# Antibody swaps against a KTSC domain-containing protein

The target is a KTSC domain-containing protein from a Flavobacteriia bacterium.

Target sequence: MRLLLEIPHSKYKIQWFHYNNKYILKIELGTFEQIFKIDETEITQIDELSSMVNGLFLDHCLNRFIQMRTDWNNIIQNK

Starting antibody Fv, numbered sequentially along each chain: VH: EVQLVQSGAEVKKPGSSVKVSCKASGYTFTDHEMHWVRQAPGQGLEWIGYIDPKDGETKYAQKFQGRVTLTSDKSTSTAYMELSSLRSEDTAVYYCARREDVMTGLDVWGQGTTVTVSS VL: DIQMTQSPSSLSASVGDRVTITCRASEHIGQLLSWYQQKPGKVPKLLIYNADYLEEGVPSRFSGSGSGTDFTLTISSLQPEDVATYYCQHRSLSSYTFGQGTRLEIK

Predicted starting complex, target first:
Amino acid sequence: MRLLLEIPHSKYKIQWFHYNNKYILKIELGTFEQIFKIDETEITQIDELSSMVNGLFLDHCLNRFIQMRTDWNNIIQNK
Amino acid sequence: EVQLVQSGAEVKKPGSSVKVSCKASGYTFTDHEMHWVRQAPGQGLEWIGYIDPKDGETKYAQKFQGRVTLTSDKSTSTAYMELSSLRSEDTAVYYCARREDVMTGLDVWGQGTTVTVSS
Amino acid sequence: DIQMTQSPSSLSASVGDRVTITCRASEHIGQLLSWYQQKPGKVPKLLIYNADYLEEGVPSRFSGSGSGTDFTLTISSLQPEDVATYYCQHRSLSSYTFGQGTRLEIK
Repeated sequence: MRLLLEIPHSKYKIQWFHYNNKYILKIELGTFEQIFKIDETEITQIDELSSMVNGLFLDHCLNRFIQMRTDWNNIIQNK
Repeated sequence: EVQLVQSGAEVKKPGSSVKVSCKASGYTFTDHEMHWVRQAPGQGLEWIGYIDPKDGETKYAQKFQGRVTLTSDKSTSTAYMELSSLRSEDTAVYYCARREDVMTGLDVWGQGTTVTVSS
Repeated sequence: DIQMTQSPSSLSASVGDRVTITCRASEHIGQLLSWYQQKPGKVPKLLIYNADYLEEGVPSRFSGSGSGTDFTLTISSLQPEDVATYYCQHRSLSSYTFGQGTRLEIK
């Protein structure tokens, strides 16, 4: 897995990787990650990778991270 | 005990500036954003902005852009809000509030600082 | 900036009543909405985050619902200590907006 670029963000760690003919977006917050994969044939210009990651998408990621932490904390508390 | 203790009441003239302090204790100051919220007499809550003490990043509500400056001092665990070009409508109680983390809300609030702008 | 509009501006209800307060966002915000309670003379207190997740220590009679633009705070059986002004708040990664508030009183 090869790191292609990192998108600066004040709250998230955002990285694009290249692996096995796919581009892989990893968005990390605390102990949680969201992973998105796209076949390299879907991308014609490498700079599309940066522009695809917009503010609305990242706000939706926040909503998902909150749900992930709540569910995970329930599992931990009920063990 | 997590606490936020704010500076005392201020009486200011129109056109001047005010600087309110917020001293944090009982937690790692640089791990949490510090937000500022005001409440005019008989009115609702109004978000002003935040500072992240770790790196000094700030965000401001559009209404306050250009008039507010948020700063912090890591060595004293103190956040500051400076509001310039004061008007009578800036008369309010000003709160500092800590965000627990990016996934939750403002969990600890200072006692408030009354700023009165006499016109 | 996103606008948050609460309804009603104030209401009066009896102990034991089911109380409903609404909040409308000017554009789609998913579930990125919190509810705060401010009792007279006190600082605000977080009740609910992400539209429907109850903050620790908040009584189970409080609940939230909604997604997109329309959100509701419900108190299933009003208690005397619930006299307060209630605020919804939109949050994004970098921006926060409060609604104008709903003042709740006991008849």

All structures here are predicted, and every binding outcome is computed from them rather than measured.

## Heavy CDR3 and the light-chain loops

Q: Is predicted binding diminished by heavy Asp101 to Trp plus light Leu32 to Asn?

A: Yes, greatly. The template, meaning the best design so far, remains the starting antibody. Its Asp101, in heavy CDR3, forms a salt bridge with target Arg69, while Leu32, in light CDR1, rests against target Asp59, Leu62 and Asn63. The variant has no reliable pose, and this step cannot separate the swaps.

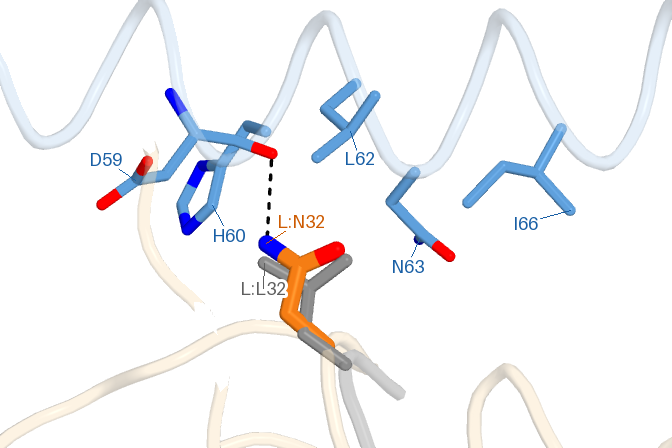
Light Leu32 to Asn near target Asp59, Leu62 and Asn63, with the old side chain gray, the new one orange and target residues blue. Here and below, any dashes link polar atoms that lie close in one sampled model; the description keeps to bonds found in a majority of the models.

Q: Does the variant with heavy Asp101 to Ile and light Gln31 to Ile hold the target more tightly?

A: Seemingly not; its predicted grip loosens. Gln31, in CDR1, only grazes target Asn63 and Gln67. The variant cannot be placed confidently, but Ile101 lacks the charge to pair with target Arg69, a plausible cost.

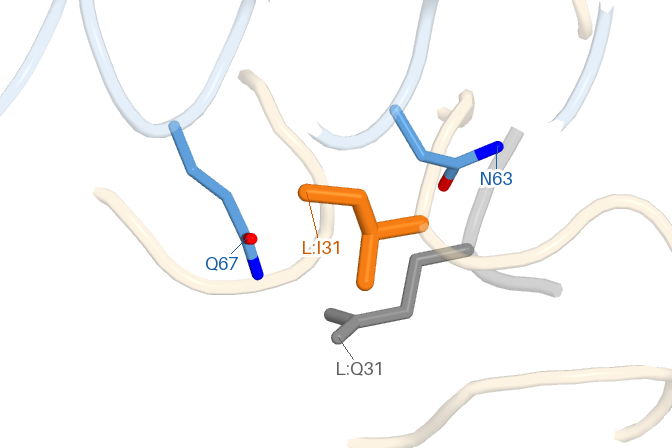
Light Gln31 to Ile beside target Asn63 and Gln67.

Q: Weaker or stronger: the binder with heavy Thr104 to Phe?

A: Weaker, by prediction. Thr104, in CDR3, just brushes target Arg69. A large ring may crowd this spot, though the variant's pose is too uncertain to tell.

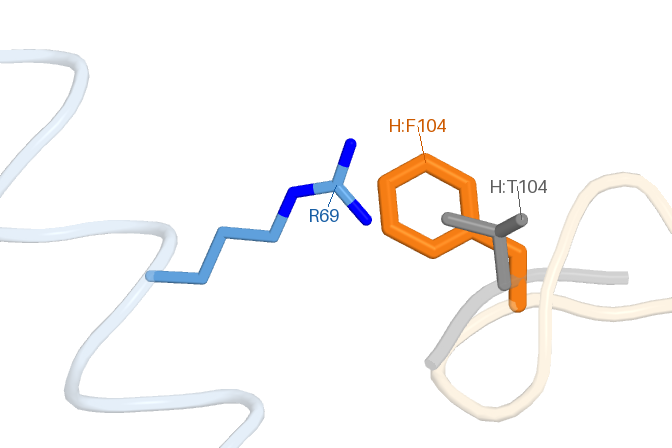
Heavy Thr104 to Phe beside target Arg69.

Q: Is predicted binding diminished by light Leu93 to Tyr?

A: Yes, diminished. Leu93, in CDR3, nestles among target Lys11, Tyr12, Leu58 and Leu62. Tyr keeps the backbone hydrogen bond to target Asp59 but loses that packing, suggesting that the ring fits poorly. New contacts from heavy Glu33 to target Lys11 and light Gln31 to target Gln67 do not compensate.

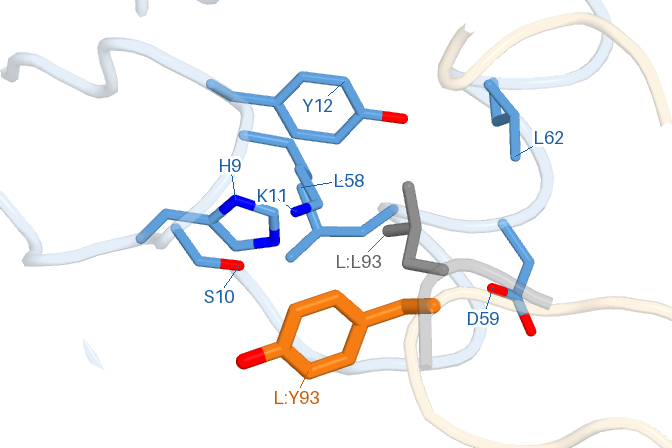
Light Leu93 to Tyr among target Lys11, Tyr12, Leu58, Asp59 and Leu62.

Q: Does the variant with only heavy Asp101 to Trp hold on more tightly?

A: Seemingly not; its modelled grip loosens, and no dependable pose emerges. This swap is costly by itself. Both Trp and Ile remove the acid facing target Arg69, so that salt bridge probably matters.

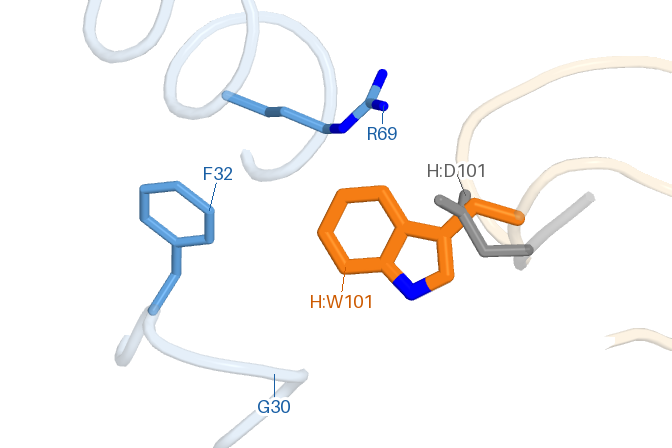
Heavy Asp101 to Trp near target Phe32 and Arg69.

Q: Weaker or stronger: the binder with heavy Met103 to Phe and light Tyr96 to Arg?

A: Neither, by prediction. In heavy CDR3, Phe covers the same largely hydrophobic patch as Met: target Leu29, Phe65, Ile66 and Arg69. Light position 96, in CDR3, makes no lasting contact either way. Elsewhere, two hydrogen bonds appear while heavy Val102 and light Tyr53 lose some packing. The template is unchanged.

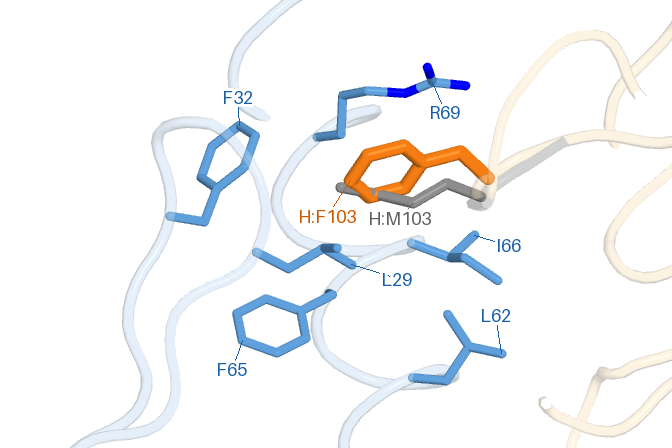
Heavy Met103 to Phe against target Leu29, Phe65, Ile66 and Arg69.

## Around target Lys11 and the neighboring helix

Q: Is predicted binding diminished by heavy Tyr50 to Glu?

A: No, it stays about level. Tyr50, in CDR2, skims target Lys11, whereas Glu forms a salt bridge with it. However, heavy Glu57 loses its own bridge to Lys11 and its hydrogen bond to target Ser10. One acid apparently takes over from another.

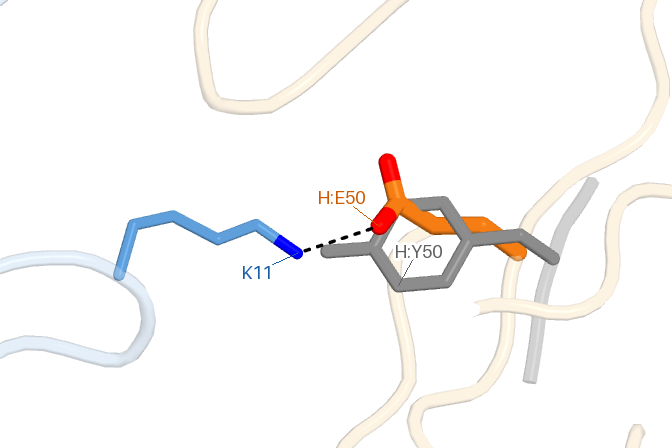
Heavy Tyr50 to Glu beside target Lys11.

Q: Does the variant with light Leu32 to Tyr and light Ser92 to Val hold on more tightly?

A: Seemingly not; its predicted grip loosens sharply. Leu32 lies against the target helix, and Ser92, in CDR3, grazes target Asp59. Both replacements add bulk and could cause crowding, but there is no trustworthy pose to confirm this.

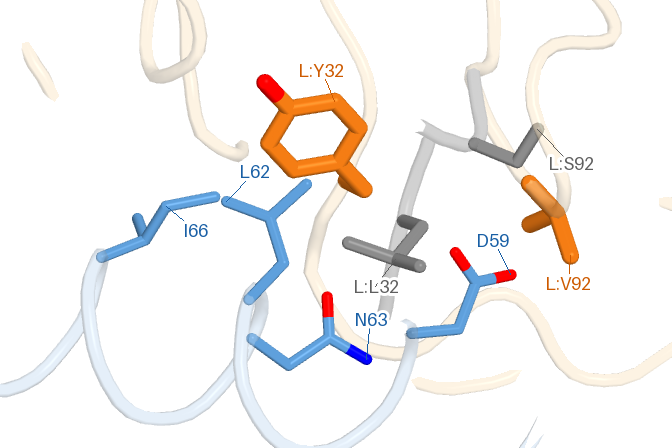
Light Leu32 to Tyr and Ser92 to Val near target Asp59, Leu62 and Asn63.

Q: Weaker or stronger: the binder with only light Leu32 to Asn?

A: Neither, in the model. Asn trades packing against target Asp59, Leu62 and Asn63 for a hydrogen bond to Asn63. A polar residue of similar size seems acceptable here, although alongside heavy Trp101 it deepens the predicted loss. The template keeps Leu.

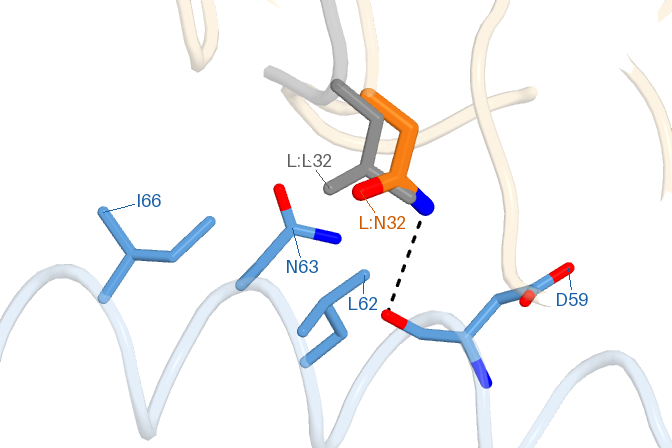
Light Leu32 to Asn beside target Asp59, Leu62 and Asn63.

Q: Is predicted binding diminished by heavy Tyr50 to Phe plus light Tyr53 to Arg?

A: No, it is essentially undiminished. Phe50 makes no lasting contact, and heavy Glu57 loses its bridge to target Lys11. In light CDR2, Tyr53 lies across target Ile66, Gln67 and Thr70, while Arg retains only Thr70. These contacts appear dispensable, but neither swap is kept.

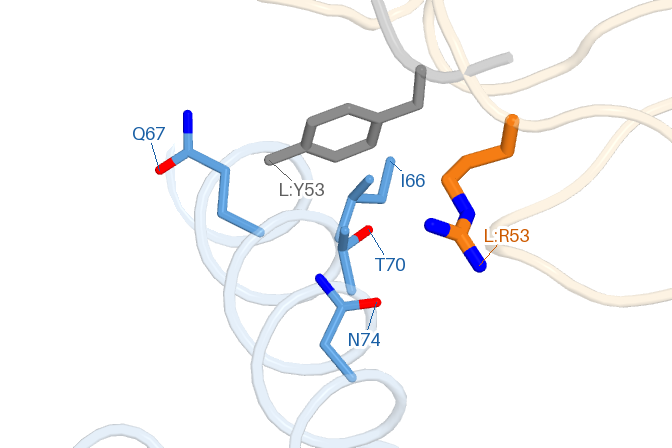
Light Tyr53 to Arg near target Ile66, Gln67 and Thr70.

Q: Does the variant with heavy Met103 to Phe and light Leu93 to Pro hold on more tightly?

A: Seemingly not; its computed grip is far looser, with no settled pose. Phe103 is tolerated in another pairing, so suspicion falls on Pro93. Proline lacks both leucine's reach and a backbone NH, which could disrupt the packing and the hydrogen bond to target Asp59.

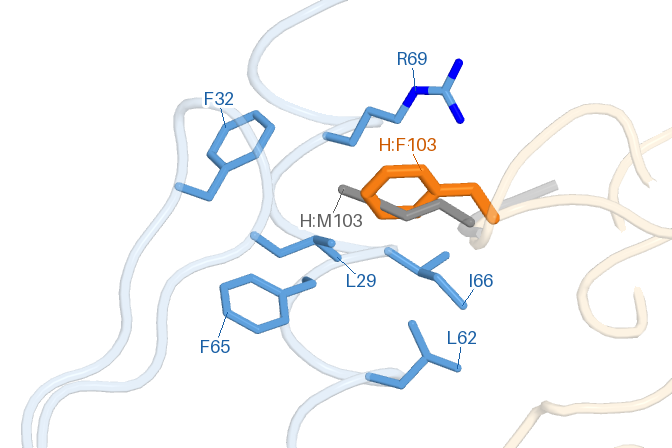
Heavy Met103 to Phe near target Leu29, Phe65, Ile66 and Arg69.

Q: Weaker or stronger: the binder with heavy Arg99 to Tyr?

A: Neither, by prediction, so the template stands. Arg99, in CDR3, puts positive charge near target Lys11; Tyr removes it without making a stable contact. Heavy Tyr50, Val102 and Thr104 gain contacts with target Lys11, Leu62 and Arg69, respectively. Heavy Glu57 loses its bonds to target Ser10 and Lys11, perhaps cancelling any benefit.

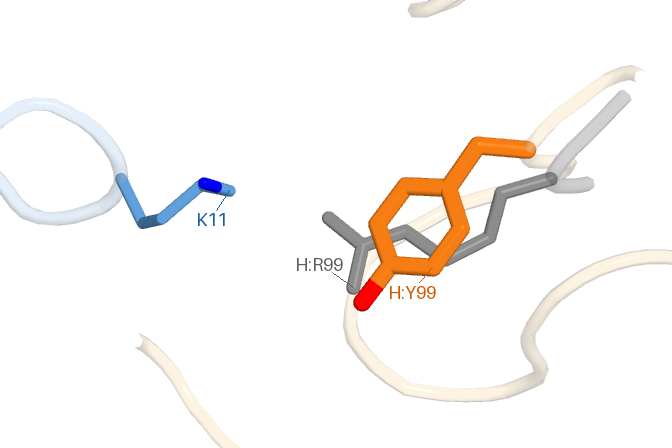
Heavy Arg99 to Tyr beside target Lys11.

Q: Is predicted binding diminished by light Leu32 to Phe plus light Leu93 to Ile?

A: Yes, severely, and the pose becomes uncertain. Both original leucines contact target Leu62. The replacements remain hydrophobic, so shape is the likelier problem: Phe is bulkier, and Ile branches closer to the backbone. Either could be responsible.

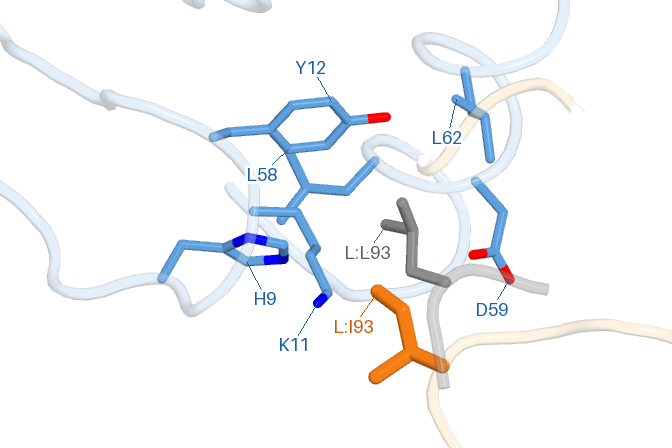
Light Leu93 to Ile near target Lys11, Tyr12, Leu58 and Leu62.

## Light CDR1 and CDR2 along the helix

Q: Does the variant with light Gly30 to Ile and light Asn50 to Lys hold on more tightly?

A: Seemingly yes; its predicted grip tightens, and it becomes the template. Gly30, in CDR1, makes no lasting contact, whereas Ile reaches target Asp59 and His60. In CDR2, the longer Lys keeps Asn50's contact with target Ile66 and adds packing and a hydrogen bond to target Asn63. Heavy Tyr50 and the light Leu93 backbone also gain hydrogen bonds to target Lys11. Wider coverage of the helix probably helps, but the credit belongs to the pair.

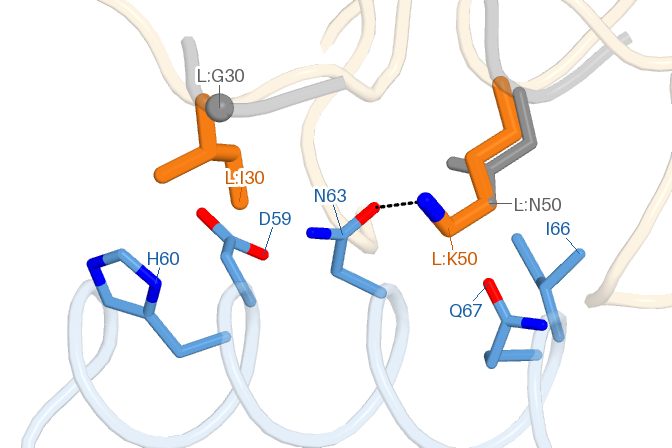
Light Gly30 to Ile and Asn50 to Lys along target Asp59, His60, Asn63 and Ile66.

Q: Weaker or stronger: the new template with light Tyr53 to Leu?

A: Stronger, by prediction, and the swap is kept. Tyr lies across target Ile66, Gln67 and Thr70, while Leu only brushes Ile66 and Thr70. Light Lys50 now reaches target Gln67, perhaps using the freed space, but the contacts do not fully explain the gain.

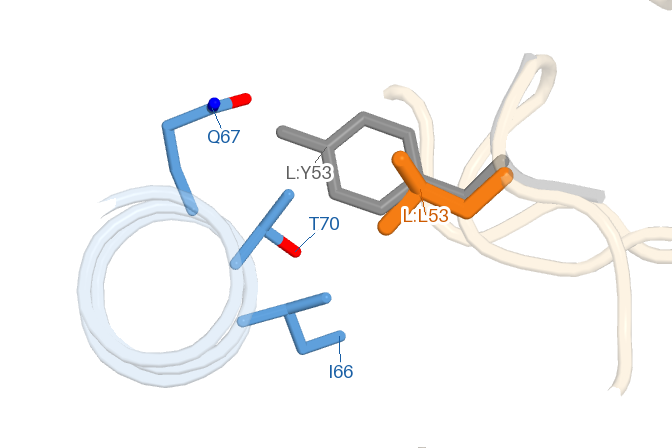
Light Tyr53 to Leu near target Ile66, Gln67 and Thr70.

## The whole interface

The best design carries three light-chain swaps: Gly30 to Ile, Asn50 to Lys and Tyr53 to Leu. Its predicted binding is far better than the starting antibody's, with moderate confidence in the modelled interface.

Final sequence: VH: EVQLVQSGAEVKKPGSSVKVSCKASGYTFTDHEMHWVRQAPGQGLEWIGYIDPKDGETKYAQKFQGRVTLTSDKSTSTAYMELSSLRSEDTAVYYCARREDVMTGLDVWGQGTTVTVSS VL: DIQMTQSPSSLSASVGDRVTITCRASEHIIQLLSWYQQKPGKVPKLLIYKADLLEEGVPSRFSGSGSGTDFTLTISSLQPEDVATYYCQHRSLSSYTFGQGTRLEIK

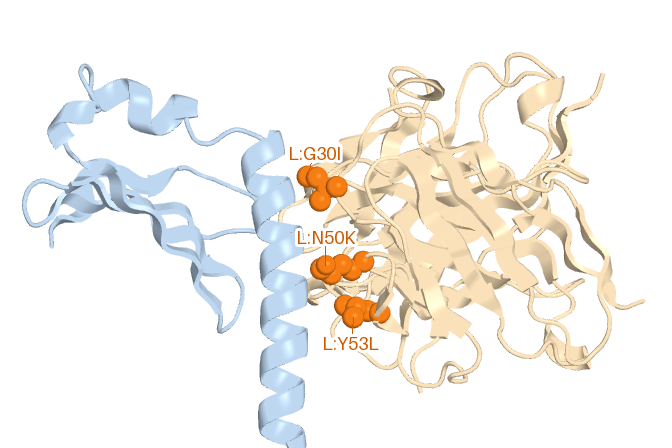
The final complex, with the target pale blue, the binder pale orange and the changed side chains as orange spheres.

The predictions favor acids facing the target's positive charges: heavy Asp101 at Arg69, and heavy Glu33 and Glu57 at Lys11. An extra acid near Lys11 brings no clear gain.

They also favor well-fitted hydrophobic side chains. Heavy Val102 and Met103 cover the patch around target Leu29, Phe65 and Ile66, while light Leu93 sits among target Tyr12, Leu58 and Leu62. Along the helix from target Asp59 to Thr70, the preferred light-chain combination is Ile30, a medium-sized residue at 32, a long hydrogen-bond donor at 50 and Leu53.

The predictions argue against hydrophobic replacements for heavy Asp101, Phe at heavy 104 and Tyr at light 93. Rings at light 32 and Pro or Ile at light 93 also look risky, though that evidence comes only from paired swaps.